# A minibinder against a Lacticaseibacillus PTS EIIB protein

The target is a PTS EIIB type-3 domain-containing protein from Lacticaseibacillus.

Target sequence: MSKILLMCAGGMSTSILAKRMQQASKDLGREDVIVARPAADTRNRLLNEKPDVLLIGPQIRFMLSQIQSAAEGFDLPITVMPNHDYGTMNGEAIMALAIKLMTEPKNA

Starting binder sequence: SQEIMADLVAKDAEQIERKFRREAKRGELRNEKSRKQLMLAIKTLIEFVEDIKKDVKSEKIRRKYEDVLKRLRRLLEKVKRMGN

Computed backbone of the complex, before any changes:
């Protein structure tokens, strides 16, 4: 069981994506938890949520450097969701992205 | 799926418009950092919508994206005017 944190500008579009990712996780025989949150107060949110991967909505791509700085020391994979996959709300593709990031070797 | 996303980006634009109204009312947009952050949010959403619009074949859906872009471009101009 892994926790996937989605950060975006608004909650509604991410809620639909989170539901589709939850279904994709289930279809893969997994029990991942997908949580969507606004991109505010990043460090405290990471301390409280303790996710295994952080996916950033393309609408807030401009915040990536700020989020990476706030996440320093968490040993946490962070990436921006691709425009096409997010724009089509492709839960399967984004779930696969999350799994790939969680299973790749981390920098030490 | 593209029609759903068009409605969702319209709601994203509404949320940014509400954020603009709140921050303007509170005097927060006199601060250059606050203004710059709001402008970046608007510009980033414009760039995203422009990119996903390229794949849309339906004229109806394309017009929904264009309406969102018109709203965001007007909002960006309003935010710029508050600085100079």
């Amino acid at each position: 069981m892994s926790k996937i944190l989605l950060m975006c500008a608004g909650g509604m579009s991410t809620s639909i994506l989170a539901k589709r990712m939850q279904q994709a996780s289930k279809d893969l025989g997994r029990e991942d938890v997908i949580v969507a949150r606004p991109a505010a107060d990043t460090r405290n949110r990471l301390l409280n949520e303790k996710p295994d991967v952080l996916l950033i909505g393309p609408q807030i791509r401009f915040m990536l450097s700020q989020i990476q700085s706030a996440a320093e020391g968490f040993d946490l994979p962070i990436t921006v969701m691709p425009n096409h996959d997010y724009g089509t709300m492709n839960g399967e593709a984004i779930m696969a992205l999350a799994i790939k990031l969680m299973t790749e070797p981390k920098n030490a | 799926s593209q029609e759903i996303m068009a409605d969702l980006v319209a709601k994203d634009a509404e949320q940014i418009e509400r954020k603009f109204r709140r921050e303007a009312k509170r005097g927060e947009l006199r601060n250059e950092k606050s203004r710059k952050q709001l402008m970046l949010a608007i510009k980033t959403l414009i760039e995203f919508v422009e990119d996903i619009k390229k794949d849309v074949k339906s004229e109806k859906i394309r017009r929904k994206y264009e309406d969102v872009l018109k709203r965001l471009r007007r909002l960006l101009e309003k935010v710029k005017r508050m600085g100079n």

All structures and outcomes here are computed predictions, and none has been confirmed by experiment.

## Helix 1 and the target's A9 to S13 stretch

Step 1 changes the binder from Q to F at position 15, where the glutamine only grazes target A9 and G10. The substitution is predicted to be tolerated, without benefit, so the starting design remains the current lead. The phenylalanine finds no lasting partner, which suggests that this position lies at the edge of the interface.

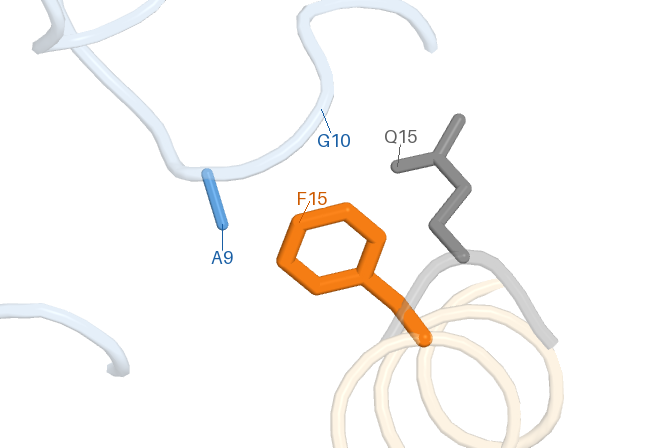
Q to F at position 15 near target A9 and G10, with the old side chain gray, the new one orange and target residues blue. The close-ups each come from a single predicted structure, whose polar contacts are dashed; the description keeps to bonds found in a majority of the models.

Step 2 combines I to W at position 4, D to S at position 12 and D to Y at position 51. Binder I4 rests against target M89, while D12 and D51 hydrogen-bond to target Q59 and N83, respectively. The variant is a far poorer predicted binder and is dropped. It cannot be placed reliably on the target, so no contacts are available to explain the loss.

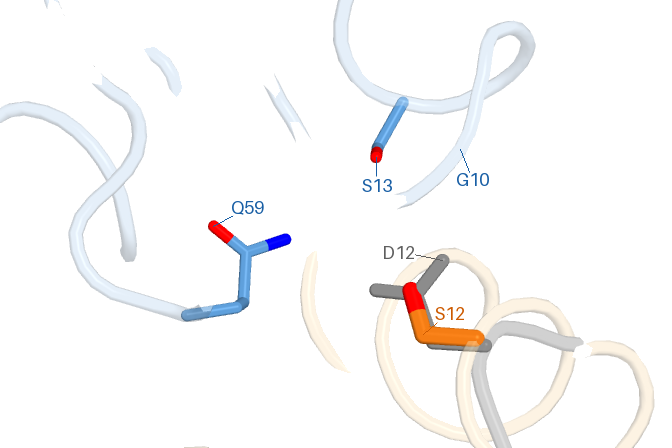
D to S at position 12, laid onto the earlier design's pose, with target G10, S13 and Q59.

Step 3 substitutes L to D at position 8, where the leucine lies against target M12, S13, I16 and M89. This is expected to help greatly, and the variant becomes the current lead. The aspartate sits against target G11 and hydrogen-bonds to the backbone of M12 and S13 and to the S13 side chain. Binder I4 moves from target M89 to M12 and I16, binder M5 trades M89 for S13, and binder S1 loses its bond to target T88.

Target M12 and S13 lie where a glycine-rich loop enters a helix. The first turn of a helix exposes backbone NH groups and often welcomes an anion, so a carboxylate probably satisfies donors that leucine can only cover.

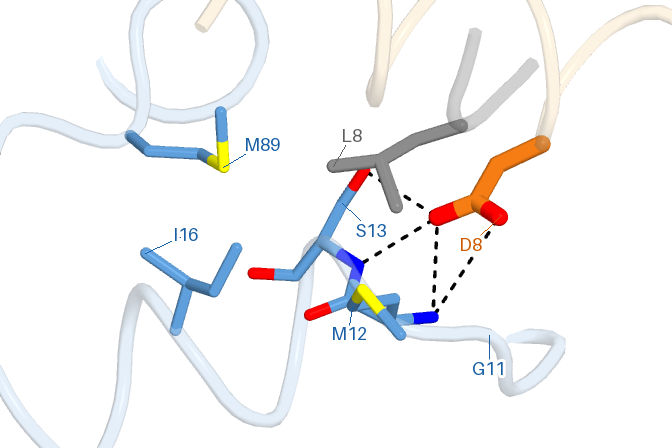
L to D at position 8, with target G11, M12, S13, I16 and M89.

## Both helices around target Q59

Step 4 pairs M to L at position 5 with L to T at position 45. Binder M5 touches target S13, Y86 and G87, and L45 leans on target Q59. The pair is expected to hurt and is not kept. L5 reaches only G87, T45 hardly meets Q59, and binder T44 loses target R61. Shorter side chains may leave the surface less well filled, though either substitution could be responsible.

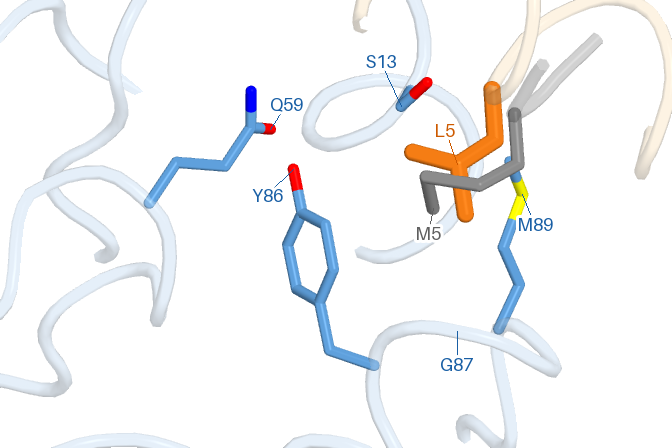
M to L at position 5, with target S13, Q59, Y86, G87 and M89.

Step 5 makes D to Q at position 12 and T to S at position 44. Binder D12 hydrogen-bonds to target Q59, and T44 contacts target Q59, R61 and F62. The result is a better predicted binder, and both substitutions join D8 in the current lead. Q12 keeps the Q59 bond while adding contact with target A9 and a bond to the G10 backbone. S44 stays against F62 and bonds to its backbone. The new bonds may explain the gain, as may the removal of a negative charge near binder D8, but the contributions cannot be separated.

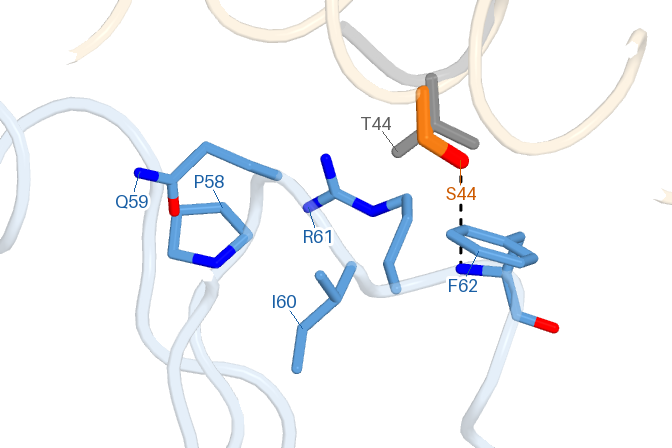
T to S at position 44, with target P58, Q59, I60, R61 and F62.

Step 6 brings L to G at position 40, A to G at position 41 and E to D at position 47. Binder L40 and A41 rest on target F62, while E47 brushes target R61 and N83. The set is predicted to be tolerated, leaving the current lead as it is. Both glycines only skim F62, D47 skims N83, and binder Q12 loses its bond to target G10. The lost packing appears to count for little.

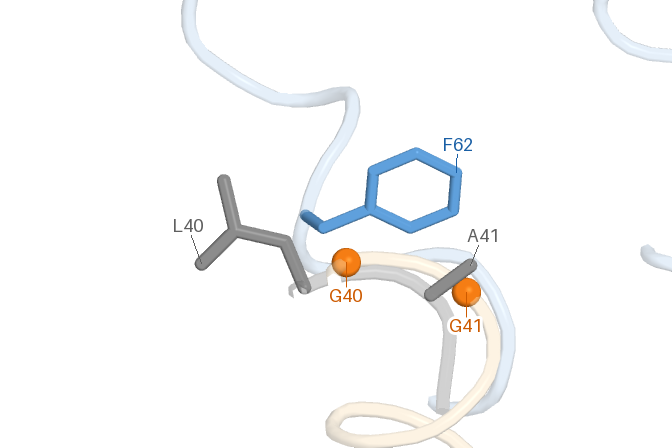
A to G at position 41 and L to G at position 40, with target F62.

Step 7 combines D to L at position 8 with Q to R at position 12. Binder D8 bonds to target M12 and S13, and Q12 to target G10 and Q59. The combination is predicted to be severely damaging and is discarded. L8 merely touches target M12 and R12 touches A9, with their predecessors' hydrogen bonds gone, and binder I4 and M5 return to target M89. Given step 3, losing the aspartate is probably a major cause, although the arginine may add to it.

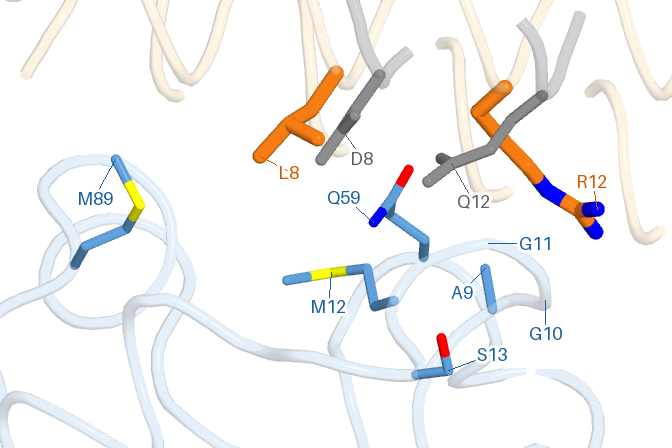
D to L at position 8 and Q to R at position 12, with target A9 through S13, Q59 and M89.

Step 8 introduces Q to M at position 15 and F to L at position 48. Binder Q15 grazes target A9, whereas F48 spans target P58, Q59, N83, Y86 and G87. This variant is a poorer predicted binder, so the current lead stands. M15 has no stable contact, L48 falls short of G87, binder S44 shifts from target F62 to Q59, and binder Q12 loses its G10 bond. Since position 15 is indifferent in step 1, removal of the broad aromatic ring is the likelier cause.

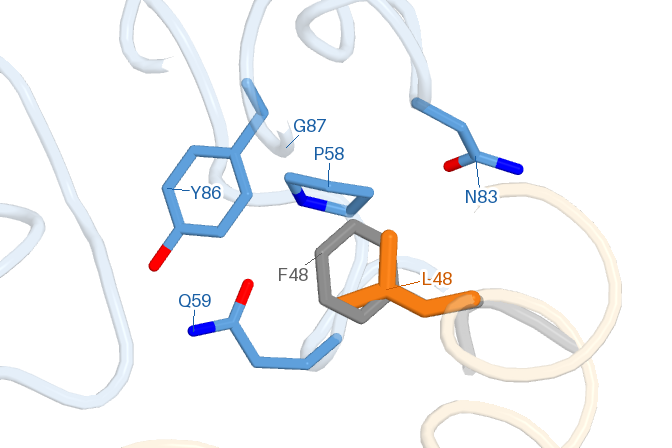
F to L at position 48, with target P58, Q59, N83, Y86 and G87.

## Position 8 and the surface of target F62

Step 9 makes S to R at position 1, D to E at position 8 and I to Y at position 52. Binder S1 lightly touches target R20, T88 and M89, D8 bonds to target M12 and S13, and I52 lies on target N83. Together these are expected to hurt badly, and none is kept. R1 finds no steady partner, E8 retains the aspartate's bonds, and Y52 reaches target H84, G87 and T88, bonding to the G87 backbone. Binder I4, M5 and Q12 lose target I16, S13 and A9, respectively, so the larger residues may displace helix 1.

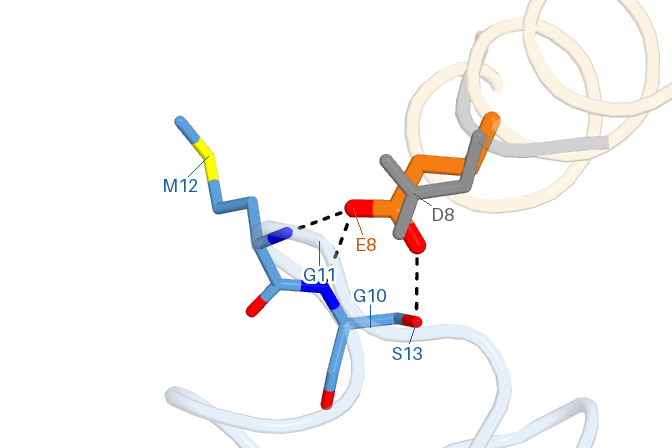
D to E at position 8, with target G10, G11, M12 and S13.

Step 10 changes only D to N at position 8, replacing the carboxylate held by target M12 and S13 with a neutral amide. The substitution is predicted to be damaging, and D8 stays. The asparagine bonds to target S13, Q59 and the G10 backbone, but no longer to the backbone of M12 and S13. Binder Q12 also loses target A9 and G10. Similar size seems insufficient here, probably because the site prefers a charged acceptor.

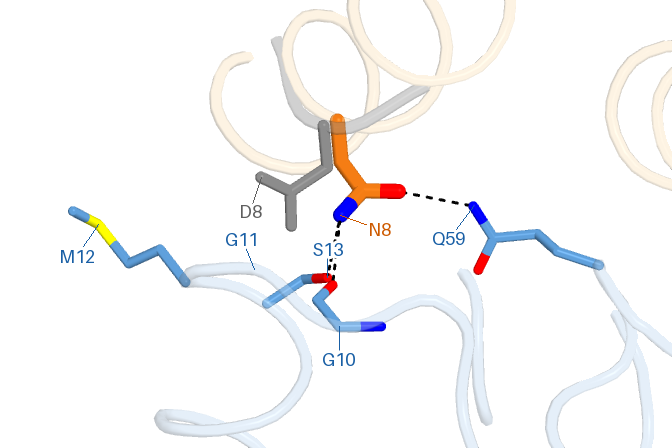
D to N at position 8, with target G10 through S13 and Q59.

Step 11 isolates A to G at position 41, removing a methyl group that touches target F62. It is expected neither to help nor to hurt, and A41 is retained. The glycine makes only glancing contact with target Q59 and F62, so the methyl appears dispensable, in agreement with step 6.

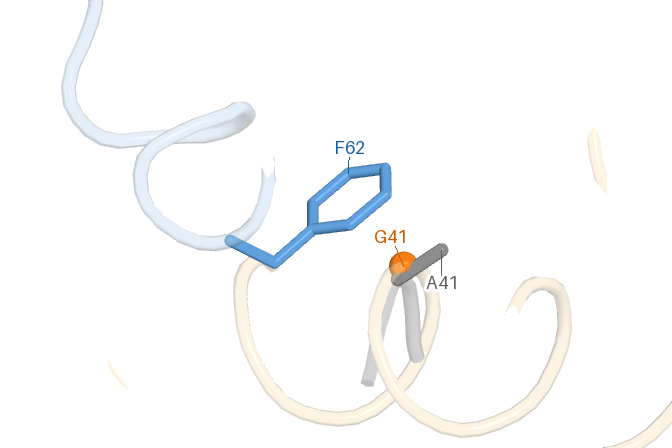
A to G at position 41, with target F62.

Step 12 substitutes L to Y at position 40, another neighbor of target F62. The variant is an equivalent predicted binder and does not replace the current lead. Tyrosine rests on F62 as leucine does, and its ring gains no further partner.

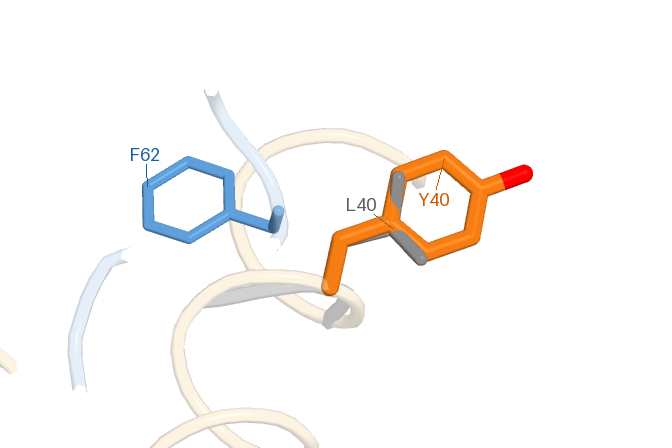
L to Y at position 40, with target F62.

Step 13 makes D to E at position 8 alone, lengthening the side chain that bonds to target M12 and S13. This is expected to hurt, and the aspartate is kept. Glutamate holds on to S13 but loses the M12 backbone, and binder Q12 loses its bond to target G10. With the charge unchanged, the extra methylene probably spoils the fit. Alongside the leucine and asparagine variants, this suggests that both charge and length matter.

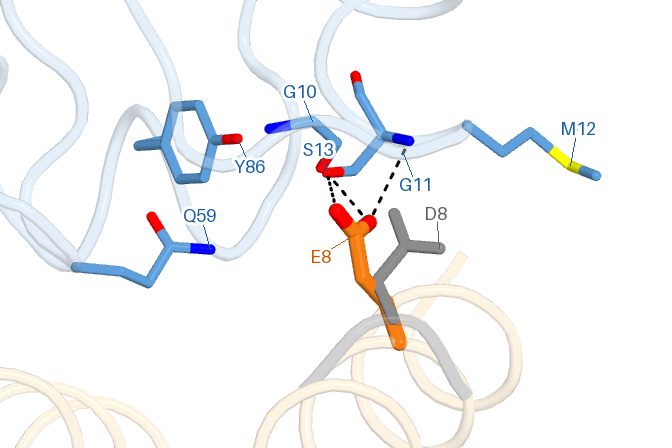
D to E at position 8, with target G10 through S13, Q59 and Y86.

## Helix 2 along target Q59 to Q66

Step 14 changes Q to Y at position 37, where the glutamine scarcely reaches target F62 and Q66. The substitution is predicted to be tolerated, and the current lead is unchanged. Tyrosine settles against F62, but covering more of that ring apparently adds little.

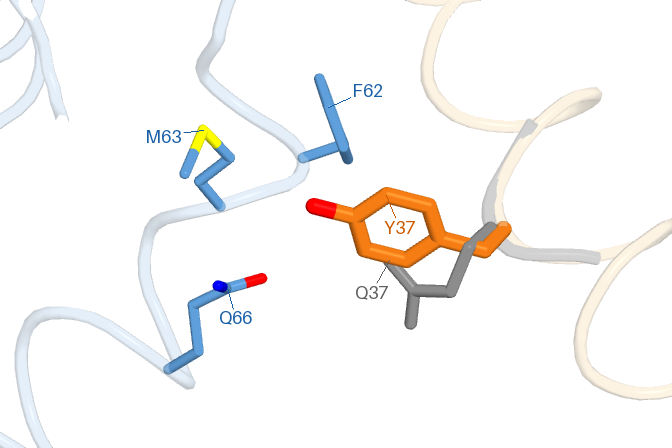
Q to Y at position 37, with target F62, M63 and Q66.

Step 15 combines K to G at position 25, L to G at position 40 and L to N at position 45. Binder K25 has no regular target contact, L40 lies on target F62, and L45 on target Q59. The set is predicted to be advantageous, and all three enter the current lead. G25 remains without a partner and G40 only grazes F62. N45 hydrogen-bonds to both the backbone and side chain of Q59, while binder Q12 gives up its bonds to target G10 and Q59. An amide can donate and accept hydrogen bonds, making N45 a plausible source of the gain, though no variant tests it alone.

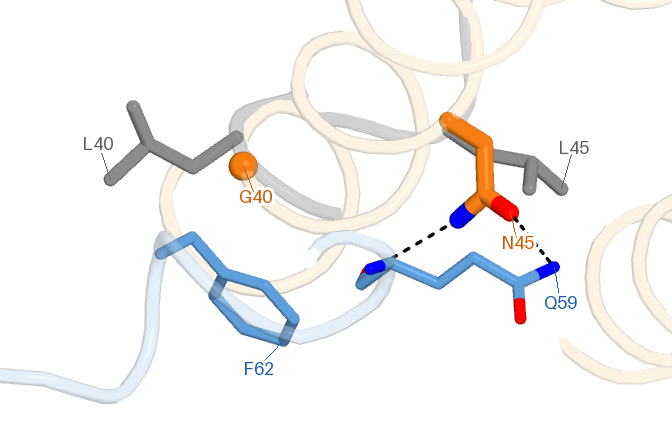
L to N at position 45 and L to G at position 40, with target Q59 and F62.

Step 16 makes M to H at position 5, G to M at position 40 and I to N at position 52. Binder M5 contacts target S13, Y86 and G87, G40 skims target F62, and I52 rests on target N83. The variant is a much poorer predicted binder and is set aside. H5 bonds to S13 and keeps Y86 and G87, and M40 meets F62, but N52 makes only faint contacts. Binder S44 and D51 lose their bonds to target F62 and H84, respectively, and binder E47 loses a salt bridge with target R61. Position 40 is permissive in other steps, so the polar replacements at 5 and 52 are the likelier causes.

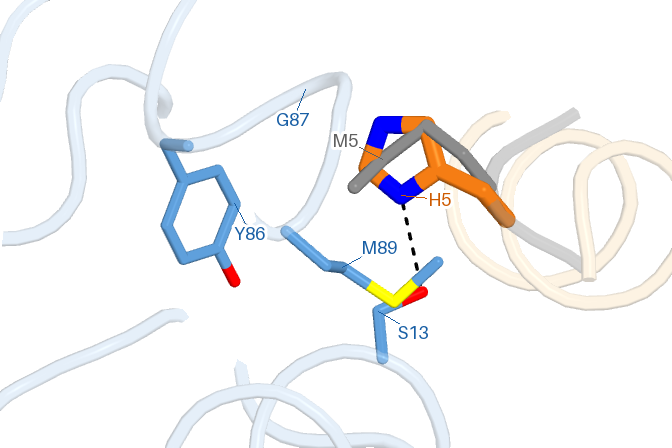
M to H at position 5, with target S13, Y86, G87 and M89.

Step 17 substitutes Q to M at position 37, again replacing the glutamine at the fringe of target F62 and Q66. Predicted binding is about the same, and Q37 stays. Like tyrosine, methionine lies against F62 without evident reward.

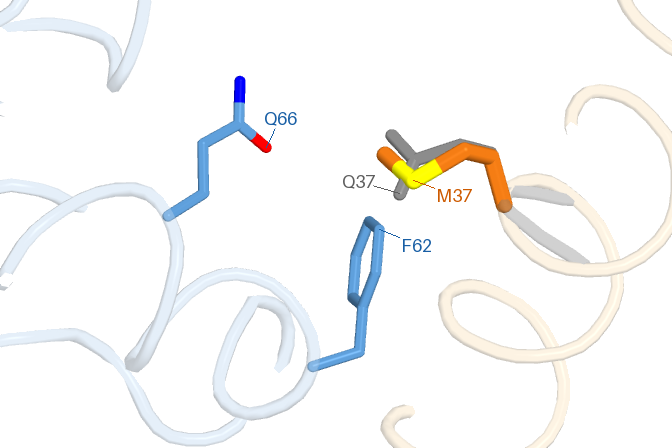
Q to M at position 37, with target F62 and Q66.

## The whole interface

The best design comes from step 15 and is a far better predicted binder than the start, with a confidently modelled interface. It carries L to D at position 8, D to Q at position 12, K to G at position 25, L to G at position 40, T to S at position 44 and L to N at position 45.

Final sequence: SQEIMADDVAKQAEQIERKFRREAGRGELRNEKSRKQLMGAIKSNIEFVEDIKKDVKSEKIRRKYEDVLKRLRRLLEKVKRMGN

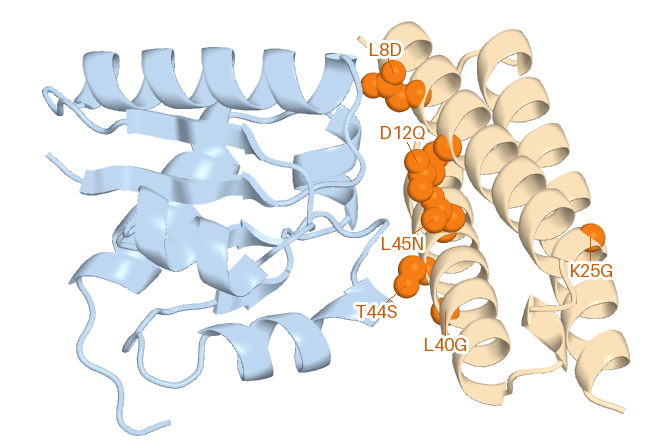
The final complex, with the target pale blue, the binder pale orange and side chains that differ from the start as orange spheres.

Above all, the predictions favor a short, negatively charged side chain at binder position 8, where aspartate meets the backbone of target M12 and S13. They also favor neutral polar residues nearby, although each arrives with other substitutions: Q12 beside target A9, S44 at the backbone of target F62, and N45 paired with target Q59.

Around this polar center, the favored design keeps hydrophobic packing, with I4 on target M12 and I16, M5 on target S13, Y86 and G87, the F48 ring across target P58, Q59, N83, Y86 and G87, and I52 on target N83. Acidic residues complete the modelled interface, E47 pairing with target R61, D51 with N83 and H84, and D55 with H84, though their individual worth is untested.

The predictions argue against leucine, asparagine or glutamate at position 8. Less certainly, since the evidence comes from combined substitutions, they also argue against shrinking F48 or replacing M5 or I52. Extra packing on target F62 from positions 37, 40 and 41 brings no predicted advantage.